# Fitting a minibinder to Gemella RecO

A hydrophobic patch surrounded by charges poses a chemical problem: a binder has to cover the greasy surface without stranding polar groups away from water. This site on the DNA repair protein RecO from Gemella combines helices bearing valine, leucine and tyrosine with a lysine-rich rim and a neighboring basic strand. All structures and binding effects here were computed from models, not measured.

Target sequence: MMFLNNRNFIKGIIIKKIRYKDYHEILHILTEQGNIESFFYENVYKSKKKLKVSSPYEVSINYFPTNGMNKITNLEIENPYSNIVYDVLKNSYISNLLEFVYYIAFNAPVSYKLLKRSLELVEEGTSEKLVCSYFLLYILKNQGFLFKYQKTDYDYVGYSFLKNSFVDKFNIDESVYGINNNLVKLIYYLSIHNIEFLQNLDISDSDLVKLFSFFNILLKEYVGIVAKSYKKILELEELLGSNKKEDFNE

Starting 67-residue minibinder: MRSREEIKAAQKILFELRDVIEQLFDGAVDEERREEIREEFDEEVSGLSPSQRRLLSRIFDIFMEYL

In silico complex, binder last:
Amino acid sequence: MMFLNNRNFIKGIIIKKIRYKDYHEILHILTEQGNIESFFYENVYKSKKKLKVSSPYEVSINYFPTNGMNKITNLEIENPYSNIVYDVLKNSYISNLLEFVYYIAFNAPVSYKLLKRSLELVEEGTSEKLVCSYFLLYILKNQGFLFKYQKTDYDYVGYSFLKNSFVDKFNIDESVYGINNNLVKLIYYLSIHNIEFLQNLDISDSDLVKLFSFFNILLKEYVGIVAKSYKKILELEELLGSNKKEDFNE
Amino acid sequence: MRSREEIKAAQKILFELRDVIEQLFDGAVDEERREEIREEFDEEVSGLSPSQRRLLSRIFDIFMEYL
């Protein structure tokens, strides 16, 4: 039986990795229960026997319990997500959602299952912009945010932070962030559908970057979290983005 | 927009700089450490074509700006 080998064992996703002194690491891991646990990974840069790891690797860990931080005794990589890790844009969008997971999971469980499926979809080729936006919507809902929709016969043209509502052209105020009607429909679609439905969507990169930006702004305004990766991603999109190949090729 | 071959080459080089890139994500980096990271980056890319160095340097500069 394998049960004796699984004592003091967890499976999780590396959310954040911090180099500690010259040879060690601290791994912050989202567990299957949706909590962040921290582990000391001794001598990873000194020992040839130890596997080097990165966010967002899925790993299995055996550990030695301590009164302080538990110490990793054995680590296996279940999924390295190499298509994510070594792609600048994919890595950066995943880092954005991991920043929010890291902050949020101290106060409430974050769905391990949804994070794992998000990583799998991006690894398999689903747009990182779409998947990240879907996950950020999940974070917003997890934090109690609900979209309000002004009753109207006209197309929505934006979101009013003063009214906390999507509004039409007759109800624009100084706080309105411009969101066209098609994006408002997309937000509604994402809010009522399972993550598996993302594979059926064909959305322009420019619309997805707008959606990503809107959700980062909402998280700042509603939850008070500013991700360091947000502005970095916008600059990387200018450098590496696939939007309108004929405009500027620098 | 860069060609796909240049982007793939840049991504391979970022793999070889993995520890440096991960340190850029880990939090505050003081000025002495920033200079060390810059020197390590410059050494790693010194043997690459001019176009690869330019692309990687622009990506690296963006990462360093948003530490």
């Amino acid at each position: 039986m394998m049960f004796l080998n699984n004592r003091n064992f967890i499976k999780g996703i590396i959310i954040k990795k911090i180099r500690y002194k010259d040879y060690h690491e601290i791994l912050h891991i989202l567990t299957e229960q949706g909590n962040i646990e921290s582990f000391f990974y001794e001598n990873v840069y000194k020992s040839k026997k130890k596997l080097k790891v990165s966010s967002p690797y899925e790993v299995s860990i055996n550990y030695f319990p301590t009164n302080g931080m538990n110490k990793i005794t054995n680590l296996e990589i279940e999924n390295p997500y190499s298509n994510i890790v070594y792609d600048v844009l994919k890595n950066s969008y995943i880092s954005n959602l991991l920043e929010f997971v890291y902050y949020i999971a101290f106060n409430a469980p974050v769905s391990y299952k949804l994070l794992k499926r998000s990583l799998e979809l991006v690894e398999e080729g689903t747009s990182e912009k779409l998947v990240c936006s879907y996950f950020l919507l999940y974070i917003l809902k997890n934090q109690g945010f609900l979209f309000k929709y002004q009753k109207t016969d006209y197309d929505y043209v934006g979101y009013s932070f003063l009214k906390n509502s999507f509004v039409d052209k007759f109800n624009i105020d100084e706080s309105v962030y411009g969101i066209n009607n098609n994006l408002v429909k997309l937000i509604y679609y994402l809010s009522i559908h399972n993550i598996e439905f993302l594979q059926n969507l064909d959305i322009s990169d420019s619309d997805l970057v707008k959606l990503f930006s809107f959700f980062n702004i909402l998280l700042k305004e509603y939850v008070g979290i500013v991700a360091k990766s947000y502005k970095k991603i916008l600059e990387l999109e200018e450098l590496l983005g696939s939007n309108k190949k004929e405009d500027f090729n620098e | 927009m860069r060609s796909r071959e240049e982007i793939k080459a840049a991504q391979k080089i970022l793999f070889e700089l993995r520890d440096v890139i991960e340190q850029l994500f880990d939090g505050a980096v003081d000025e002495e450490r920033r200079e060390e990271i810059r020197e390590e980056f410059d050494e790693e890319v010194s043997g690459l074509s001019p176009s690869q160095r330019r692309l990687l340097s622009r990506i690296f500069d963006i990462f360093m700006e948003y530490l």

Each variant was compared with the reference, meaning the best design up to that point. Mutations always refer to the binder.

## Phe15Arg

Phe15Arg brought a predicted gain of affinity and became the reference. Both side chains, in helix 1, lay against the target's Tyr86, but binder Ile21 now also touched that ring, and binder Glu22 hydrogen-bonded to it. The benefit may have come through these neighbors.

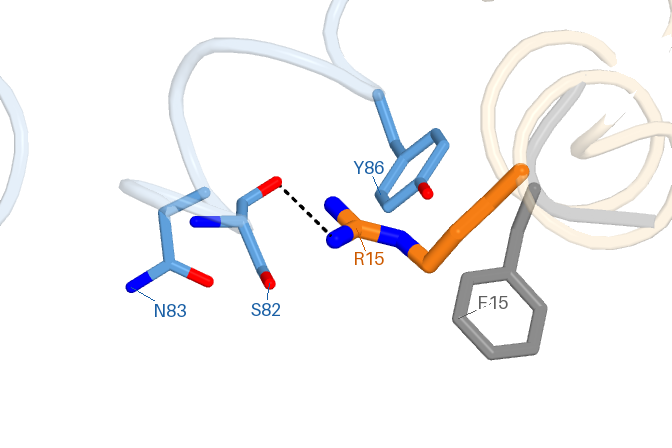
Phe15Arg near target Ser82, Asn83 and Tyr86, with the old binder overlaid on the new pose (old side chain gray, new orange, target residues blue). Only one of the repeated predictions is pictured each time, with dashes for its possible hydrogen bonds; only those that persist from model to model count as bonds in the text.

## Met1Gly, Arg2Tyr and Glu22Leu

The binder with Met1Gly, Arg2Tyr and Glu22Leu was a stronger predicted hit and took over as reference. Position 1 had no stable contact either way, while Tyr2 settled against target Leu239, which arginine had only grazed. In helix 2, Leu22 gave up glutamate's hydrogen bonds to target Tyr57 and Tyr86, and binder Phe25 reached target Val88. Added nonpolar contact may have helped, though no mutation was tested alone.

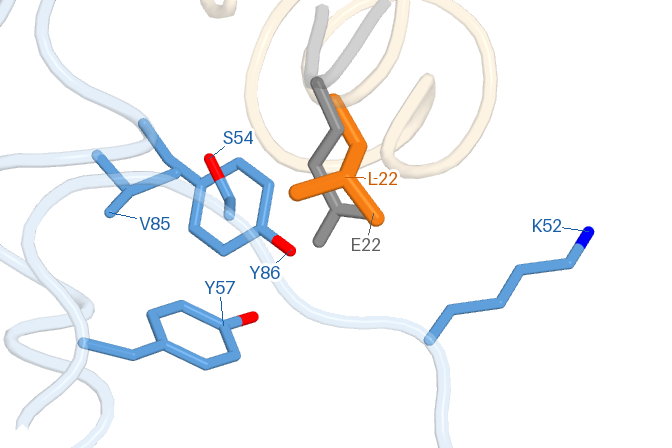
Glu22Leu among target Lys52, Ser54, Tyr57, Val85 and Tyr86.

## Gln11Met and Asp26Thr

With Gln11Met and Asp26Thr, modelled affinity was neither gained nor lost, so the reference stayed. Met11 kept touching target Val88 and added Leu240. In the loop after helix 2, Thr26 still met target Lys17 but lacked aspartate's salt bridge to it and hydrogen bonds to Ser55. Gains and losses may have cancelled.

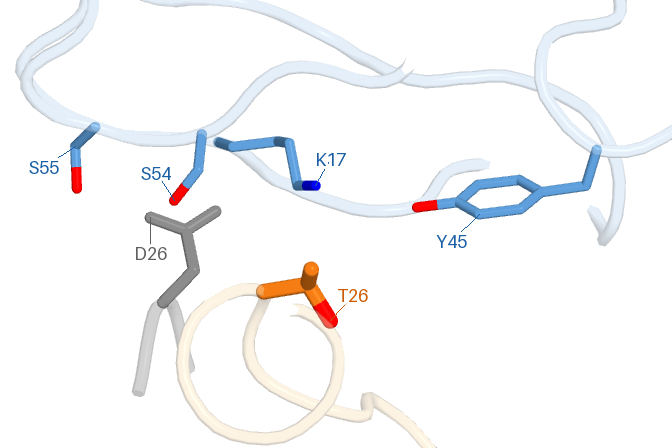
Asp26Thr beside target Lys17, Tyr45, Ser54 and Ser55.

## Arg18Leu and Phe63Tyr

Arg18Leu with Phe63Tyr gave a large predicted loss of affinity and was dropped. Leu18 still met target Tyr86, but Tyr63, in helix 4, lost target Leu236. Binder Ile21 and Phe25 also lost contacts. A hydroxyl may suit this hydrophobic spot poorly, although either mutation could be responsible.

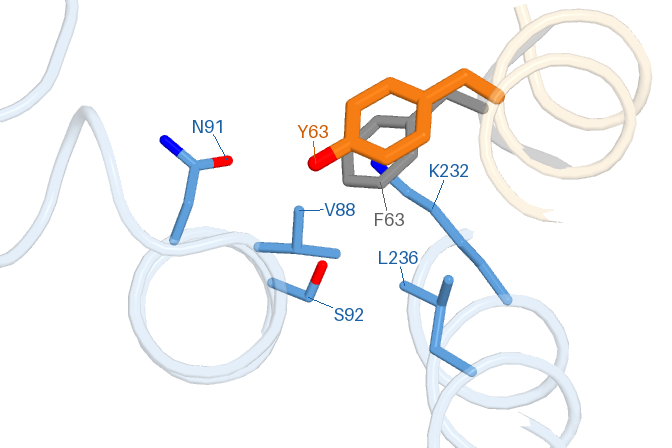
Phe63Tyr near target Val88, Asn91, Ser92, Lys232 and Leu236.

## Gly27Ser and Ala28Gly

The variant carrying Gly27Ser and Ala28Gly was predicted to bind more tightly and became the reference. Gly27 had made no lasting contact, whereas Ser27 touched target Lys16 and formed a backbone-to-backbone hydrogen bond with Lys17. Gly28 gave up alanine's contact with Lys17. Together, the changes apparently let the loop pair with the target's strand.

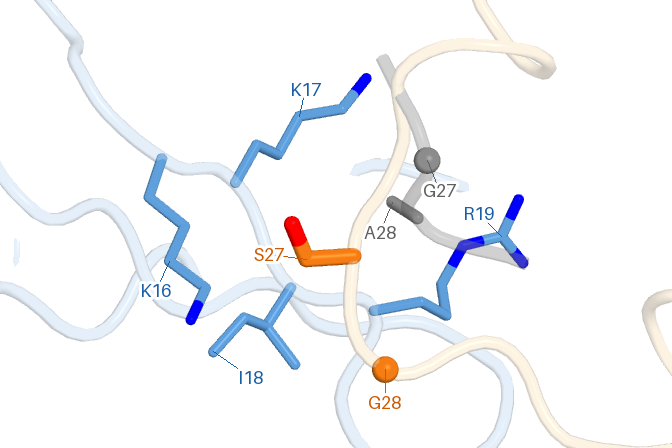
Gly27Ser and Ala28Gly alongside target Lys16, Lys17, Ile18 and Arg19.

## Asp26Thr

As a result of Asp26Thr alone, computed affinity rose, and the mutation was kept. The salt bridge to target Lys17 gave way to a hydrogen bond and contacts along Lys17, Ile18 and Arg19. Binder Ser27 added a backbone hydrogen bond to Arg19.

Threonine's branched side chain favors extended backbones, which plausibly suited this pairing. In the earlier trial, the loop had lacked Ser27 and Gly28, aspartate had more bonds to lose, and Gln11Met came along too.

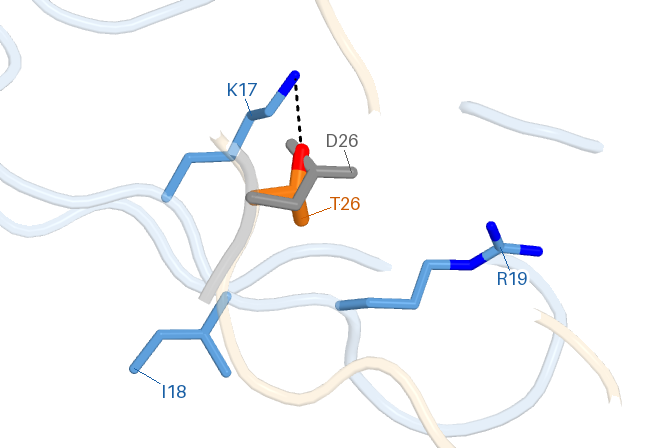
Asp26Thr beside target Lys17, Ile18 and Arg19.

## Arg15Glu and Tyr66Val

For Arg15Glu and Tyr66Val, the prediction was a steep loss of affinity, and neither was retained. Glu15 forfeited a salt bridge that Arg15 had by then formed with target Asp87. In helix 4, Tyr66 had spanned target Lys231, Lys232 and Glu235, hydrogen-bonding to the last; valine reached only Lys232, probably being too short to cover the rim.

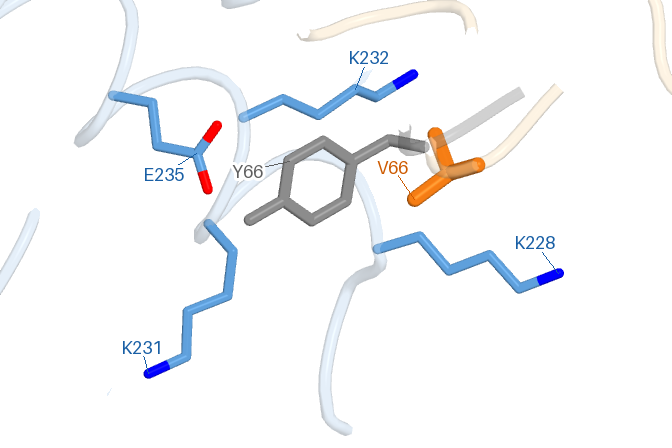
Tyr66Val near target Lys228, Lys231, Lys232 and Glu235.

## Glu65Met and Tyr66Phe

The binder with Glu65Met and Tyr66Phe was a far weaker predicted hit and was set aside. Met65 removed a like-charge encounter with target Glu235 and touched Ser229 and Lys232. Phe66, lacking the hydroxyl, lost the hydrogen bond to Glu235 and sat against Ser92, Ser95, Ser229 and Lys232. The hydroxyl may have held the ring in place.

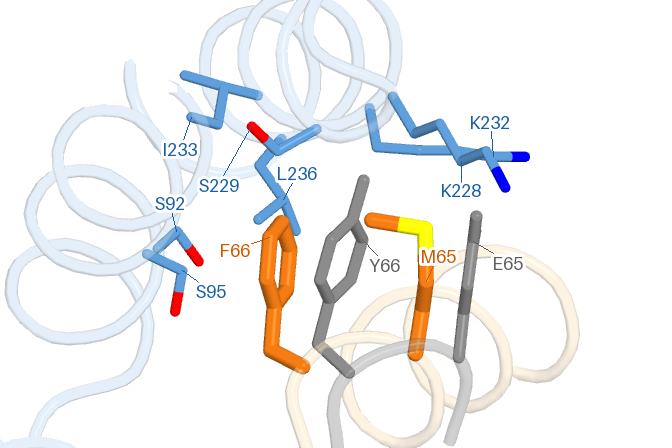
Tyr66Phe and Glu65Met near target Ser92, Ser95, Lys228, Ser229, Lys232, Ile233 and Leu236, with the old binder overlaid on the new pose.

## Leu22Pro and Arg33Glu

Leu22Pro and Arg33Glu sharply lowered modelled affinity, leaving the reference unchanged. Leu22 had come to rest on target Tyr86; proline made no lasting contact, and the pose shifted. In helix 3, Glu33 swapped arginine's salt bridge with target Asp22 for one with Arg19. Proline, lacking a backbone NH, may have distorted helix 2.

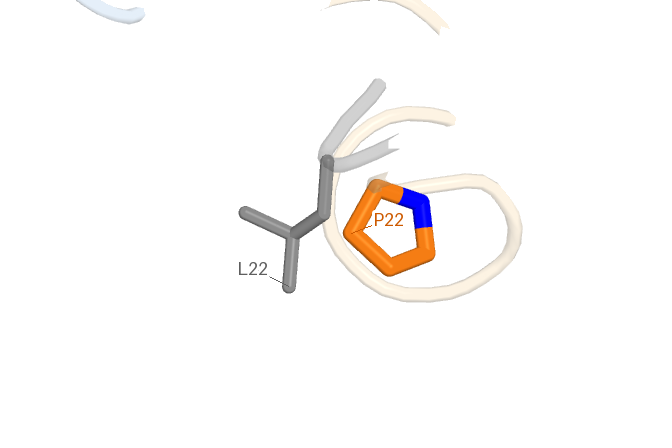
Leu22Pro, with the old binder overlaid on the new pose and no target residue close enough to draw.

## Arg18Phe and Arg33Gly

Arg18Phe plus Arg33Gly meant a predicted loss of affinity, so neither was kept. Phe18 still met target Tyr86, but binder Leu22 no longer did. Gly33 lost the salt bridge to target Asp22 and scarcely reached Arg19, while binder Asp30 ended up near Asp22. Arg33 may have been offsetting those negative charges.

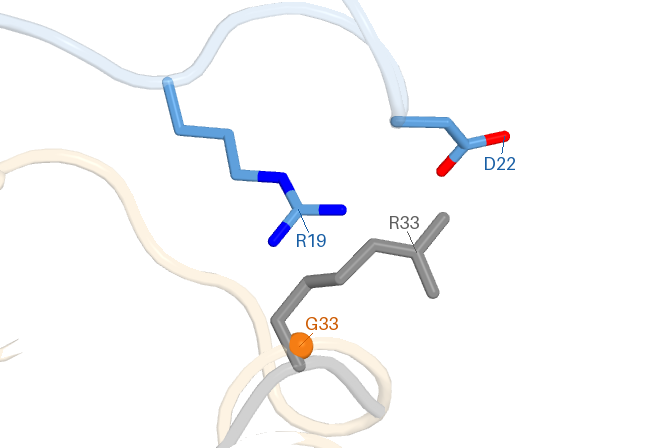
Arg33Gly near target Arg19 and Asp22.

## Arg15Ser and Phe63Leu

The variant with Arg15Ser and Phe63Leu was a stronger predicted hit and became the reference. Ser15 kept touching target Tyr86 but surrendered the salt bridge to Asp87. Leu63 retained target Val88 and Leu236 while leaving Lys232. Leucine may fit that aliphatic patch better, but the contacts alone do not explain the gain.

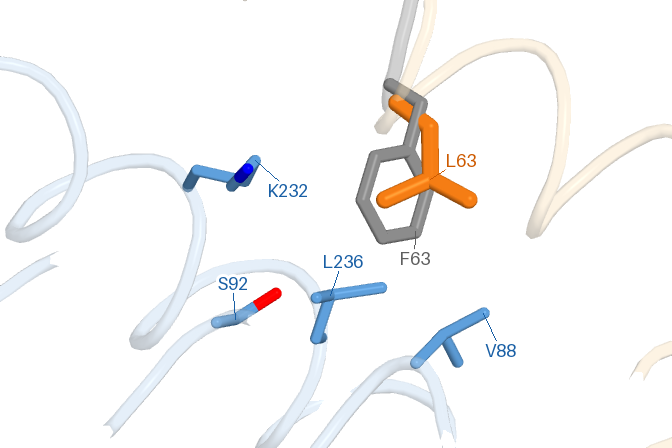
Phe63Leu among target Val88, Ser92, Lys232 and Leu236.

## Arg18Asn, Phe25His and Leu63Phe

With Arg18Asn, Phe25His and Leu63Phe, computed affinity fell steeply, and the reference held. Asn18 stayed on target Tyr86, His25 added a hydrogen bond to its existing neighbor, target Asn91, and Phe63 regained Lys232. The contacts offer no clear cause, though burying more polar groups may have been costly.

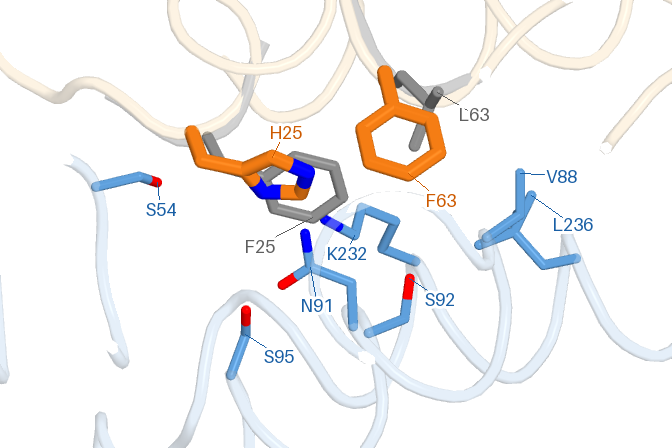
Phe25His and Leu63Phe near target Ser54, Val88, Asn91, Ser92, Ser95, Lys232 and Leu236.

## Arg33Leu, Tyr66Glu and Leu67Glu

Arg33Leu, Tyr66Glu and Leu67Glu produced a large predicted loss and were discarded. Leu33 touched target Arg19 but could not pair with Asp22, and Glu66 lost all of tyrosine's stable contacts. Terminal Glu67 reached target Lys228 and gained a salt bridge to Lys232, apparently too little compensation.

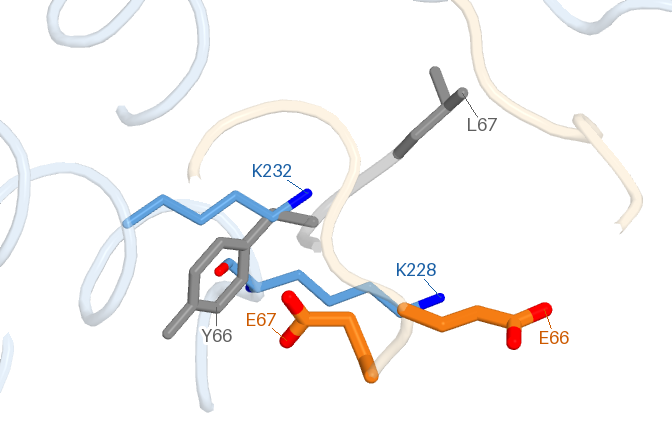
Tyr66Glu and Leu67Glu near target Lys228 and Lys232, with the old binder overlaid on the new pose.

## Val29Leu

The binder with Val29Leu was a comparable predicted hit, so the reference stayed. The longer loop side chain rested on target Arg19, which valine had only brushed, while binder Leu63 exchanged target Leu236 for Lys232. The added contact seemed to count for little.

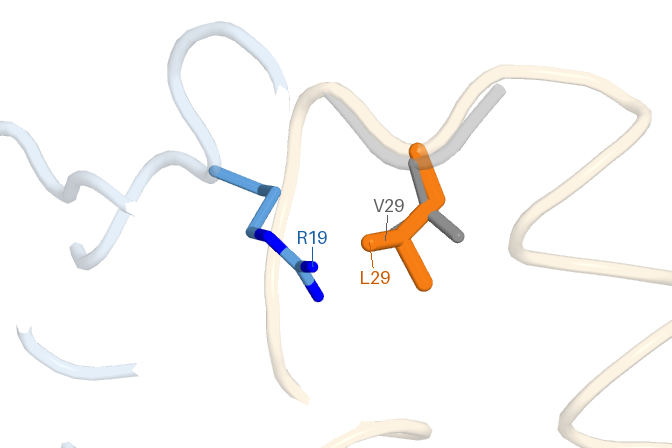
Val29Leu beside target Arg19.

## Phe25Tyr, Ser27Gln and Arg33Ile

As a result of Phe25Tyr, Ser27Gln and Arg33Ile, much modelled affinity was lost, and none was kept. Tyr25 added contact with target Val85 and a backbone hydrogen bond to Ser54. However, Gln27 lost the backbone bonds to target Lys17 and Arg19, and Ile33 lost Arg19 and Asp22. Releasing the strand probably outweighed the additions.

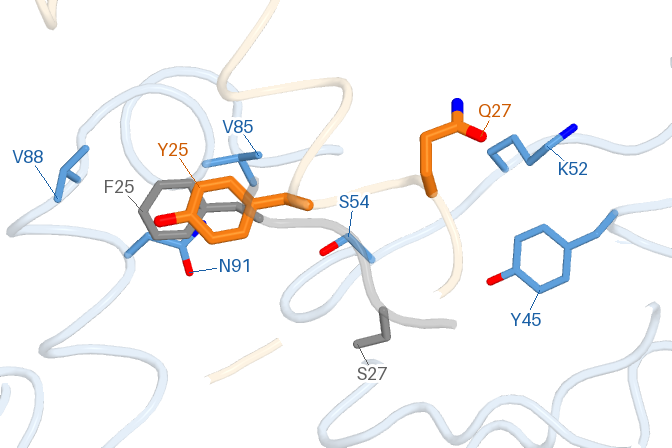
Phe25Tyr and Ser27Gln near target Tyr45, Lys52, Ser54, Val85, Val88 and Asn91.

## What this target wants from a binder

The best design carried Met1Gly, Arg2Tyr, Arg15Ser, Glu22Leu, Asp26Thr, Gly27Ser, Ala28Gly and Phe63Leu, its position 15 having begun as phenylalanine. It was predicted to bind far better than the start, with a confidently modelled interface.

Final sequence: GYSREEIKAAQKILSELRDVILQLFTSGVDEERREEIREEFDEEVSGLSPSQRRLLSRIFDILMEYL

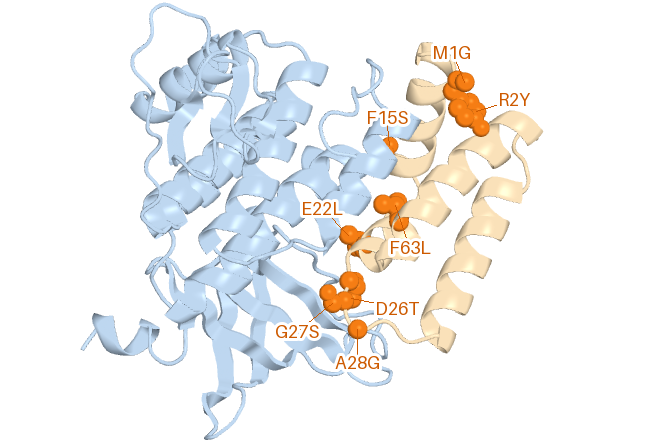
The final complex, with the target pale blue, the binder pale orange and side chains that differ from the start as orange spheres.

The predictions favor nonpolar cover for target Val88, Leu236, Leu239 and Leu240, supplied by binder Tyr2, Ile7, Leu14, Leu55, Ile59, Ile62 and Leu63. Binder Ser15, Arg18, Ile21 and Leu22 surrounded target Tyr86, while Phe25 met Asn91.

At the edges, they favor specific polar chemistry: a compact Thr26, Ser27, Gly28 loop pairing with the target's Lys17 to Arg19 strand, arginine at 33 for target Asp22, and tyrosine at 66, with its ring along the lysines and its hydroxyl available to Glu235.

They argue against proline at 22, a long side chain at 27, and replacing Arg18, Phe25, Arg33 or Tyr66, although all those changes came with other mutations. A new salt bridge or hydrogen bond was no guarantee of better predicted binding, especially when established contacts were lost alongside it.